The starting design is a 94-residue helical minibinder against a GCN5-like N-acetyltransferase from Pseudomonadota.

Target: MLARVAIRRYLDVERTVRLDDDIDAIFFEASNTKSFENEAARLAFRERWLGRYLRDDPQFAYLAVTPKGNVVGYLVGSVDGPASNRSAEAGGIAAFRDVNKLYPAHLHVNMAPLYRGLGIGGRLIDAFIADARHAEAAGVHVVTGATSANVRFYNRNGFREIARGGPADTLVCLVRAFG

Starting design: SIRLSDEDREDAVFFADIVLRYLERKGFLTRRERRRAARAFERAAERKELSALLEMAGAILRAIARARGIDEAELKDLVKRLSYHSYSLPLRLV

The predicted pose of the binder on its target:
Amino acid sequence: MLARVAIRRYLDVERTVRLDDDIDAIFFEASNTKSFENEAARLAFRERWLGRYLRDDPQFAYLAVTPKGNVVGYLVGSVDGPASNRSAEAGGIAAFRDVNKLYPAHLHVNMAPLYRGLGIGGRLIDAFIADARHAEAAGVHVVTGATSANVRFYNRNGFREIARGGPADTLVCLVRAFG
Amino acid sequence: SIRLSDEDREDAVFFADIVLRYLERKGFLTRRERRRAARAFERAAERKELSALLEMAGAILRAIARARGIDEAELKDLVKRLSYHSYSLPLRLV
């Protein structure tokens, strides 16, 4: 059953409006931000967390695709480090600056709700790691809420907490080293 | 009744399994019940007839609704909403 969901490189799939719409739907559904003051704010939010990765680092973007061609999950990321990762610079979080020096690669992964909890997100992460290791990255980090259910997901995928920060230590930085 | 291609049958079985795993995750089914329902749907799909799939899907959802004290119409509506974001054949069957 789960073998029928394929992990594809973003650059290897045919670009269609349907594919773009599937990715956008997953992105906005997964976001904690559900409403926007205006369309410009919505587009800036999309650009910051999704669009620039698809434009600037498409070689580190991956899709989970059903046999009928529906995108049901995605991962975007970069190996380039802190200049492309605003979360590392937000609020002057010094502990995260040190992590970014050691592990400049980062990623964002989201699944359509129906397809969560099936191990597909882990398969997306594994595809990124293979390419990041080939690009000689030492590991990859993510930043999420310290009480978020995402922490358990990342722990199951070999990420471990390395730092906390933000107001009242509400953010955690997790790392998976490529050892 | 409308005849299904081999591809349509495979897609229906795939999507039914995805929906059943979701219902299990949300507490509507035990793992044993989910596996039994998936096998029953797959057996019904071997006939490659739309009516057989619709009858089995309906029977599975009614059994879940009865076992959990849920309104059958509300359960069907949930599955339809989950299915709206997919273009596979099973979405059009529910």

All structures and binding outcomes here are computed predictions, and none has been measured.

The binder's first helix supplies most of the interface. At one end, E10 and D11 form salt bridges with target R4, and D11 also pairs with target K68. In the middle, F14 lies against target M1, R4, V5, T66 and P67. Binder F15, I18, Y22 and, from the fourth helix, L82 gather around target L114, while binder R25 hydrogen-bonds to the backbone of that same loop. Each variant is compared with the reference, the best design so far.

## E10Q and Y22M

Together, E10Q and Y22M give a predicted loss, and the variant has no reliable placement. Glutamine lacks the charge that paired with target R4, and methionine removes an aromatic ring from target L114. Either could be responsible.

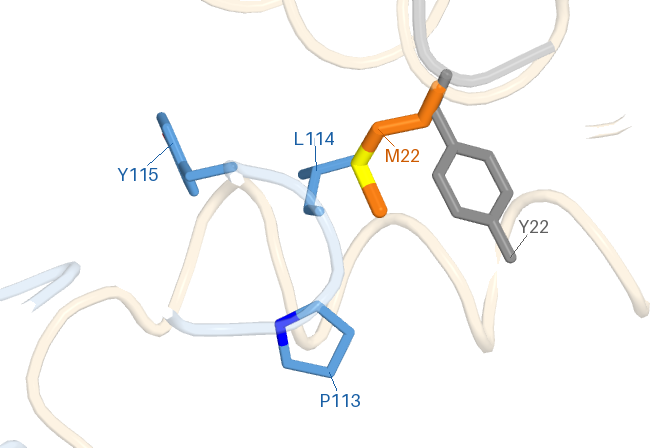
Y22M near target P113, L114 and Y115, overlaid on the earlier pose, with the old side chain gray, the new one orange and target residues blue. Each close-up shows one of several predicted models, with close polar atoms joined by dashes; a bond that most other predictions lack is treated as absent in the text.

## D17I and I18V

Predicted affinity decreases with D17I and I18V, leaving the pose uncertain. D17 lay against target M1, and I18 against target M1, L114 and Y115. Valine may be too short for that hydrophobic patch, though the lost charge at 17 could also matter.

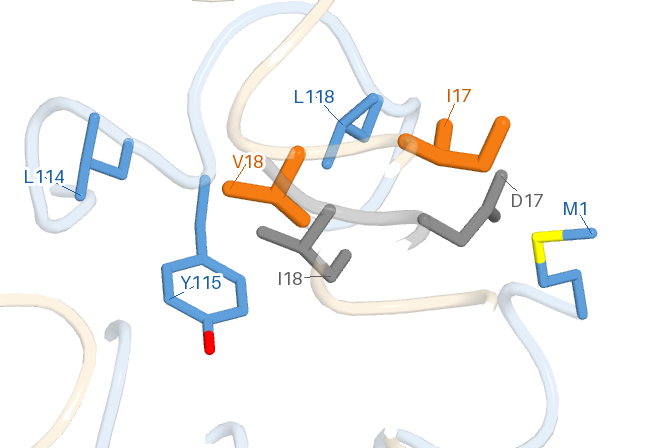
I18V and D17I beside target M1, L114, Y115 and L118.

## D11E, R25Q and S86D

Combining D11E, R25Q and S86D is predicted to destabilize the complex. No dependable pose emerges. Glutamate lengthens the acid that paired with target R4 and K68, glutamine neutralizes the side chain bonded to the backbone of target P113 and R116, and aspartate adds charge where serine grazed target N70.

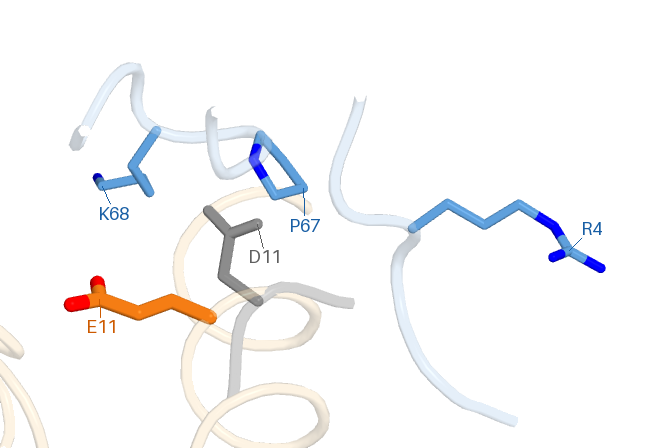
D11E beside target R4, P67 and K68.

## F14I, L82F and Y87G

The replacements F14I, L82F and Y87G bring a predicted loss, with no trustworthy pose. They shrink the central side chain at 14, enlarge one touching target L114, and remove the ring resting against target R18. Their effects cannot be separated.

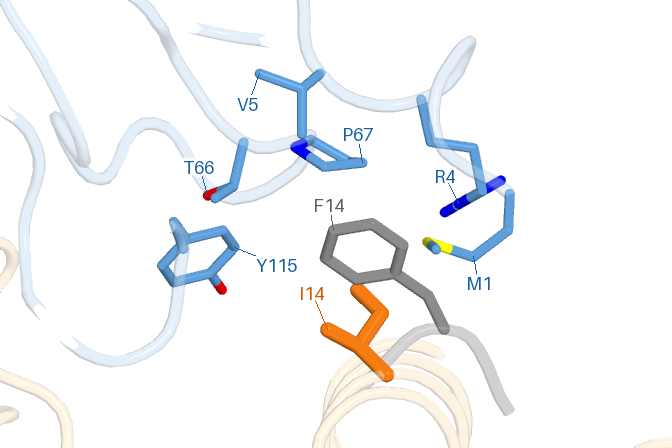
F14I overlaid on the earlier pose, near target R4, V5, T66 and P67.

## E10D, D11E and Y87R

With E10D, D11E and Y87R, predicted affinity increases, and this variant becomes the reference. The pose shifts. D10 only brushes target R4, E11 touches target K68 without the former salt bridges, and R87 sits near the like charge of target R18. These contacts do not explain the gain. D11E has now appeared in both a loss and a gain, so its own contribution is unclear.

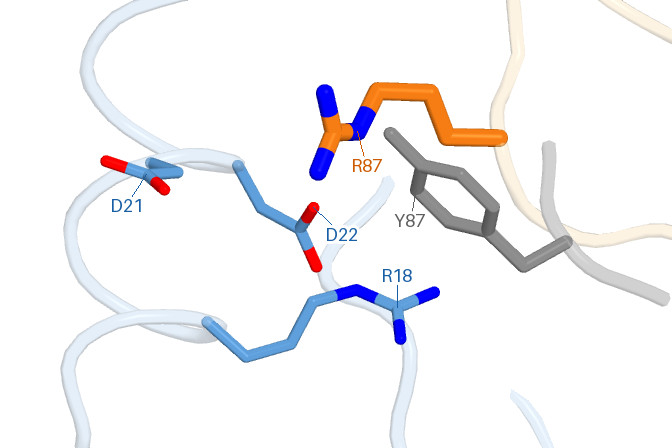
Y87R near target R18, D21 and D22, with the old binder overlaid on the new pose.

## D17L and R21Y

D17L with R21Y produces a large predicted loss and no well-defined pose. D17 touched target M1, and R21 touched target L118. Both replacements trade charge for a more hydrophobic side chain, which suggests that nonpolar neighbors alone are no reason to do so.

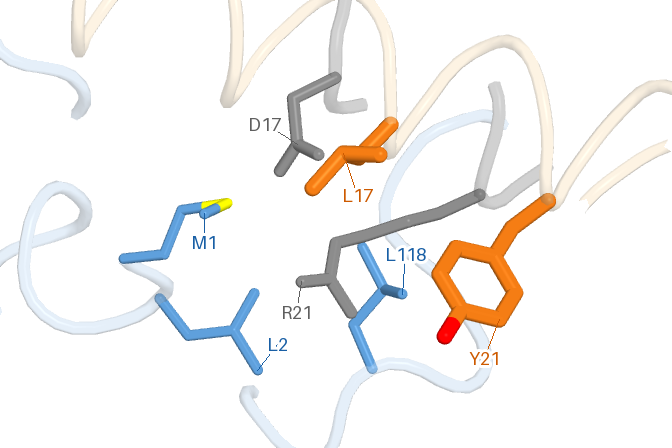
R21Y and D17L beside target M1, L2 and L118.

## H85Q

H85Q is predicted to stabilize the complex and is carried forward. Neither histidine nor glutamine makes a lasting contact with the target, but neighboring binder S86 gains a backbone hydrogen bond to target N70. The benefit may be indirect, through the way the fourth helix leads into the loop.

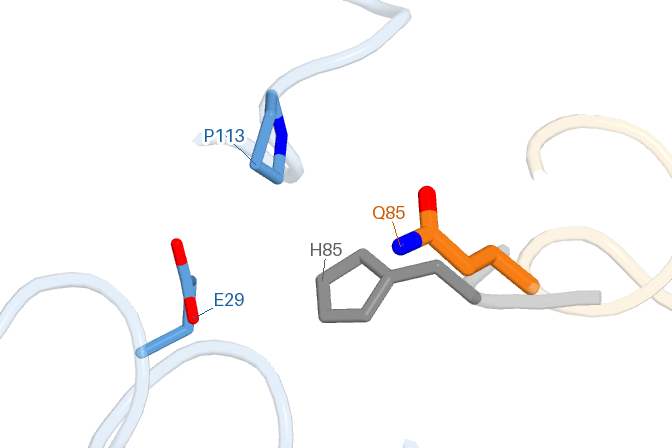
H85Q with target E29 and P113.

## D10W and R25M

Predicted affinity decreases sharply with D10W and R25M, and the binder cannot be placed reliably. Tryptophan puts a bulky ring where a small acid skimmed target R4. Methionine replaces an arginine that hydrogen-bonded to the backbone of target L114 and R116 and lay against target L118.

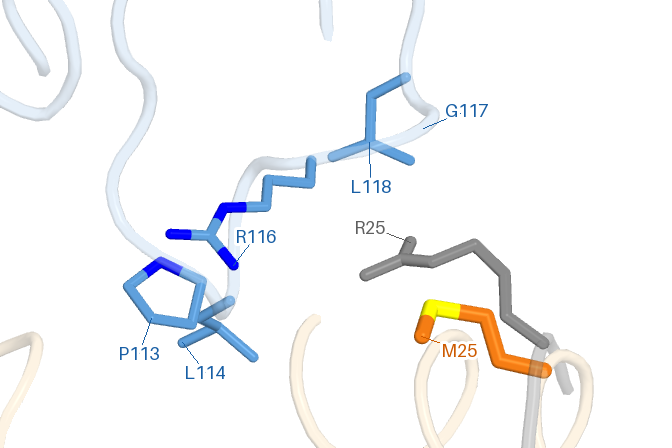
R25M from the double variant, overlaid on the earlier pose near target L114, R116 and L118.

## R25M

R25M alone also gives a large predicted loss, with an unresolved pose. Methionine could still touch target L118, but it offers the loop's backbone neither positive charge nor a hydrogen-bond donor, a likely cause. This replacement suffices for a loss like the previous one, so the effect of D10W remains unknown.

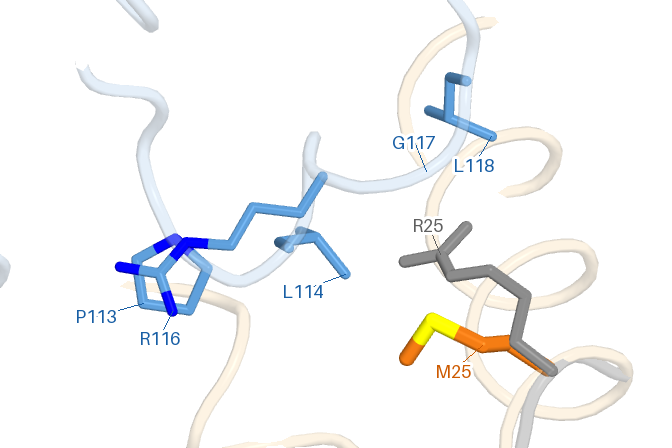
R25M overlaid on the earlier pose, near target L114, R116 and L118.

## E11K

E11K is predicted to destabilize the complex strongly. E11 lay against target K68, whereas the lysine variant finds no convincing pose. Reversing the charge beside target K68 and near target R4 probably introduces repulsion.

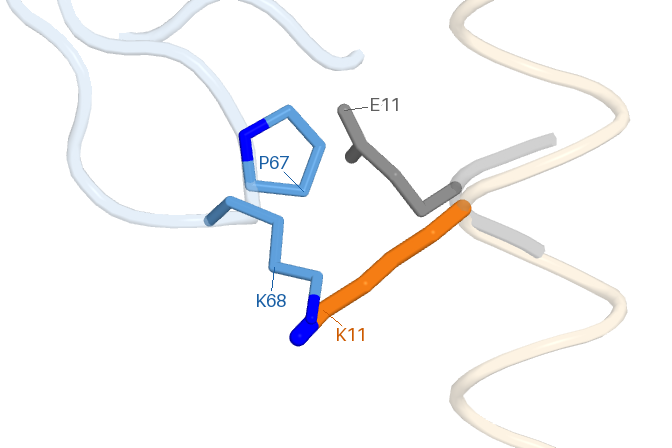
E11K overlaid on the earlier pose, near target P67 and K68.

## F14R

A large predicted loss follows F14R, and the pose becomes uncertain. Phenylalanine covered target R4, V5, T66, P67 and Y115. Arginine would bury a charge on this largely nonpolar surface, next to another arginine, which plausibly explains the result.

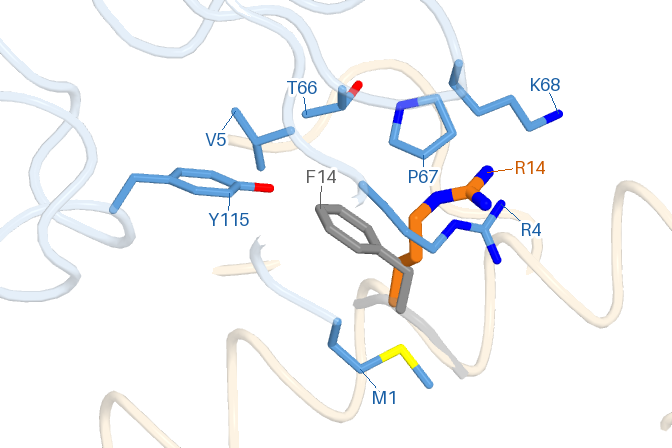
F14R overlaid on the earlier pose, near target R4, V5, T66, P67 and Y115.

## F15D, L82Y and S86Q

F15D, L82Y and S86Q together cause a steep decrease in predicted affinity, with no settled pose. F15 and L82 both touched target L114, and S86 made the backbone bond to target N70. An acid and a larger ring may suit the leucine poorly, but no replacement is isolated.

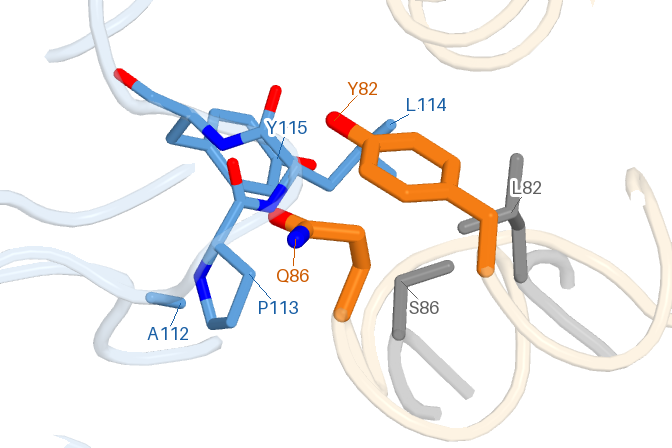
S86Q and L82Y overlaid on the earlier pose, near target P113, L114 and Y115.

## E11D, M56E and R87Y

The set E11D, M56E and R87Y yields a predicted loss. D11 recovers salt bridges with target R4 and K68, and position 56 has no persistent target contact either way. Y87 rests against target A25, giving up a salt bridge that R87 makes with target D22 in the current reference, along with its closeness to target R18. The bond from binder S86 to target N70 also disappears. Restored salt bridges at 11 evidently do not guarantee a gain.

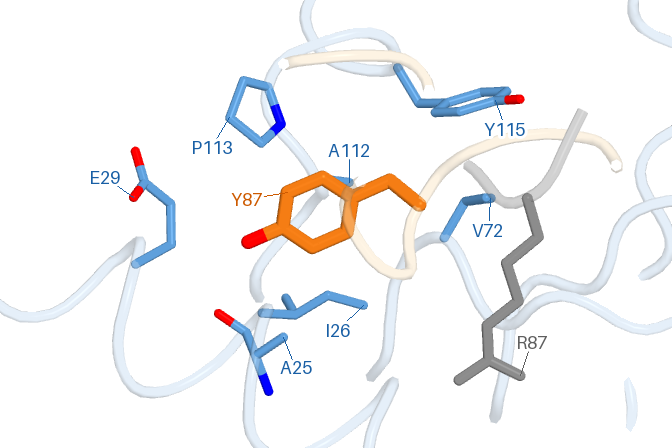
R87Y near target A25, I26 and E29, with the old binder overlaid on the new pose.

## R21M

R21M is predicted to destabilize the complex greatly, and its placement is unreliable. Arginine lay against target L2 and L118. Methionine could make similar nonpolar contacts, so the charged tip or extra reach may matter, although the contacts show no polar partner.

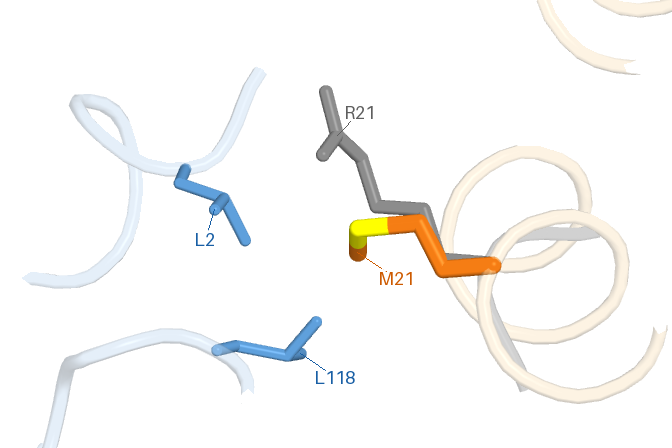
R21M overlaid on the earlier pose, near target L2 and L118.

## F14L and R25K

F14L with R25K gives a large predicted gain, making this the new reference. L14 keeps target R4, V5 and T66 but releases P67 and Y115. K25 only grazes target R116, without arginine's backbone bonds. Contacts from binder R21 to target L118 and from binder S86 to target N70 are also lost.

In exchange, binder E7 meets target P67, binder D8 meets target K68, and binder D10 forms a salt bridge with target R4. The smaller leucine may let this acidic end settle closer, though the two replacements are not tested separately. Since lysine is tolerated here and methionine is not, positive charge at 25 may matter more than particular hydrogen bonds.

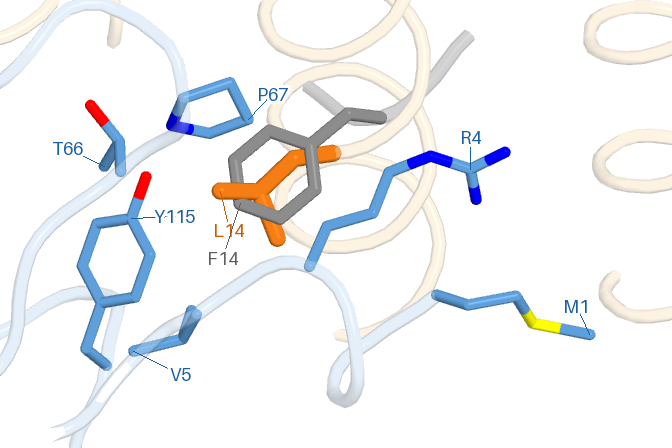
F14L beside target R4, V5, T66, P67 and Y115.

## E11I and I18S

Predicted affinity decreases greatly with E11I and I18S, and no clear pose remains. In the reference, E11 hydrogen-bonds to target T66, N70 and the K68 backbone, which isoleucine's side chain cannot do. Serine removes most of the nonpolar bulk that I18 presented to target L114 and Y115. Both are plausible causes.

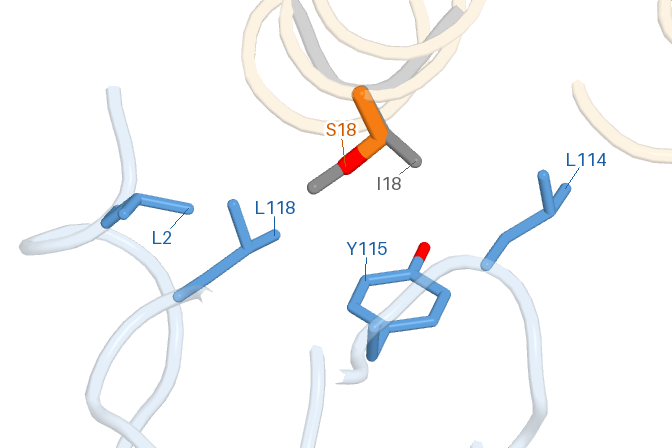
I18S overlaid on the earlier pose, near target L114, Y115 and L118.

## E7S

E7S leaves predicted affinity essentially unchanged, and the reference keeps E7. Serine retains the contact with target P67 and drops the one with target K68, suggesting that this position needs neither length nor charge.

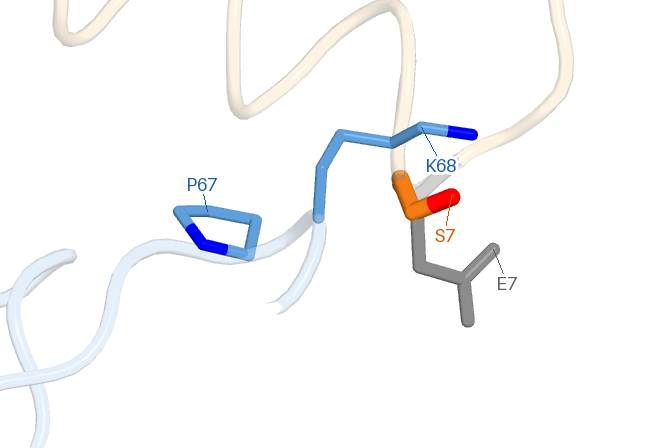
E7S beside target P67 and K68.

## D17S

D17S results in a predicted loss. Serine touches target M1, where aspartate only skimmed target M1 and L2, and binder R21 moves from target L2 to L118. These contacts offer no clear explanation. The acid might help position R21, one helical turn away.

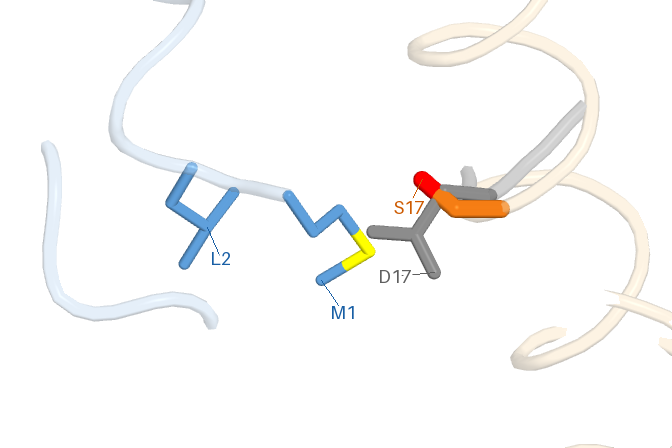
D17S beside target M1 and L2.

## What the target favors

The best design is the F14L and R25K variant, which also carries E10D, D11E, H85Q and Y87R. Its interface is modelled with confidence, and its predicted gain over the start is large.

Final design: SIRLSDEDRDEAVLFADIVLRYLEKKGFLTRRERRRAARAFERAAERKELSALLEMAGAILRAIARARGIDEAELKDLVKRLSYQSRSLPLRLV

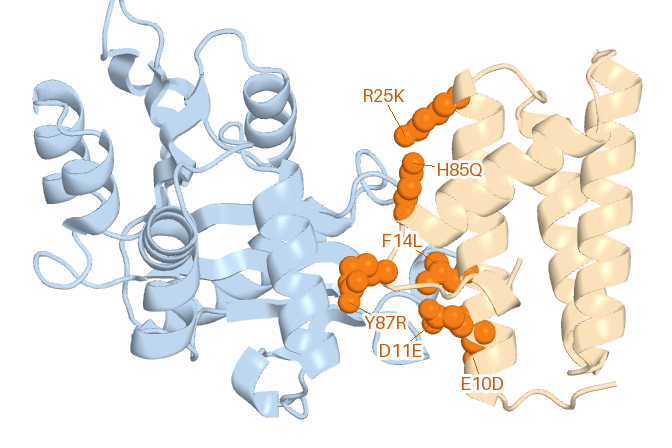
The final complex, with the target pale blue, the binder pale orange and side chains that differ from the start as orange spheres.

The predictions favor acids facing the target's basic patch. Binder D8 pairs with target K68, binder D10 and E42 pair with target R4, and binder E11 hydrogen-bonds around target T66, K68 and N70. Position 7 tolerates serine.

Beside these acids, they favor a nonpolar side chain at 14, with leucine in the best design, against target R4, V5 and T66. Binder I18, Y22 and L82 cover target L114, although their replacements are only tested in combination. Farther out, the predictions favor keeping D17, R21 and a basic residue at 25, with glutamine at 85.

The clearest things to avoid are positive charge at 11 or 14, methionine at 21 or 25, and serine at 17, each a predicted loss on its own.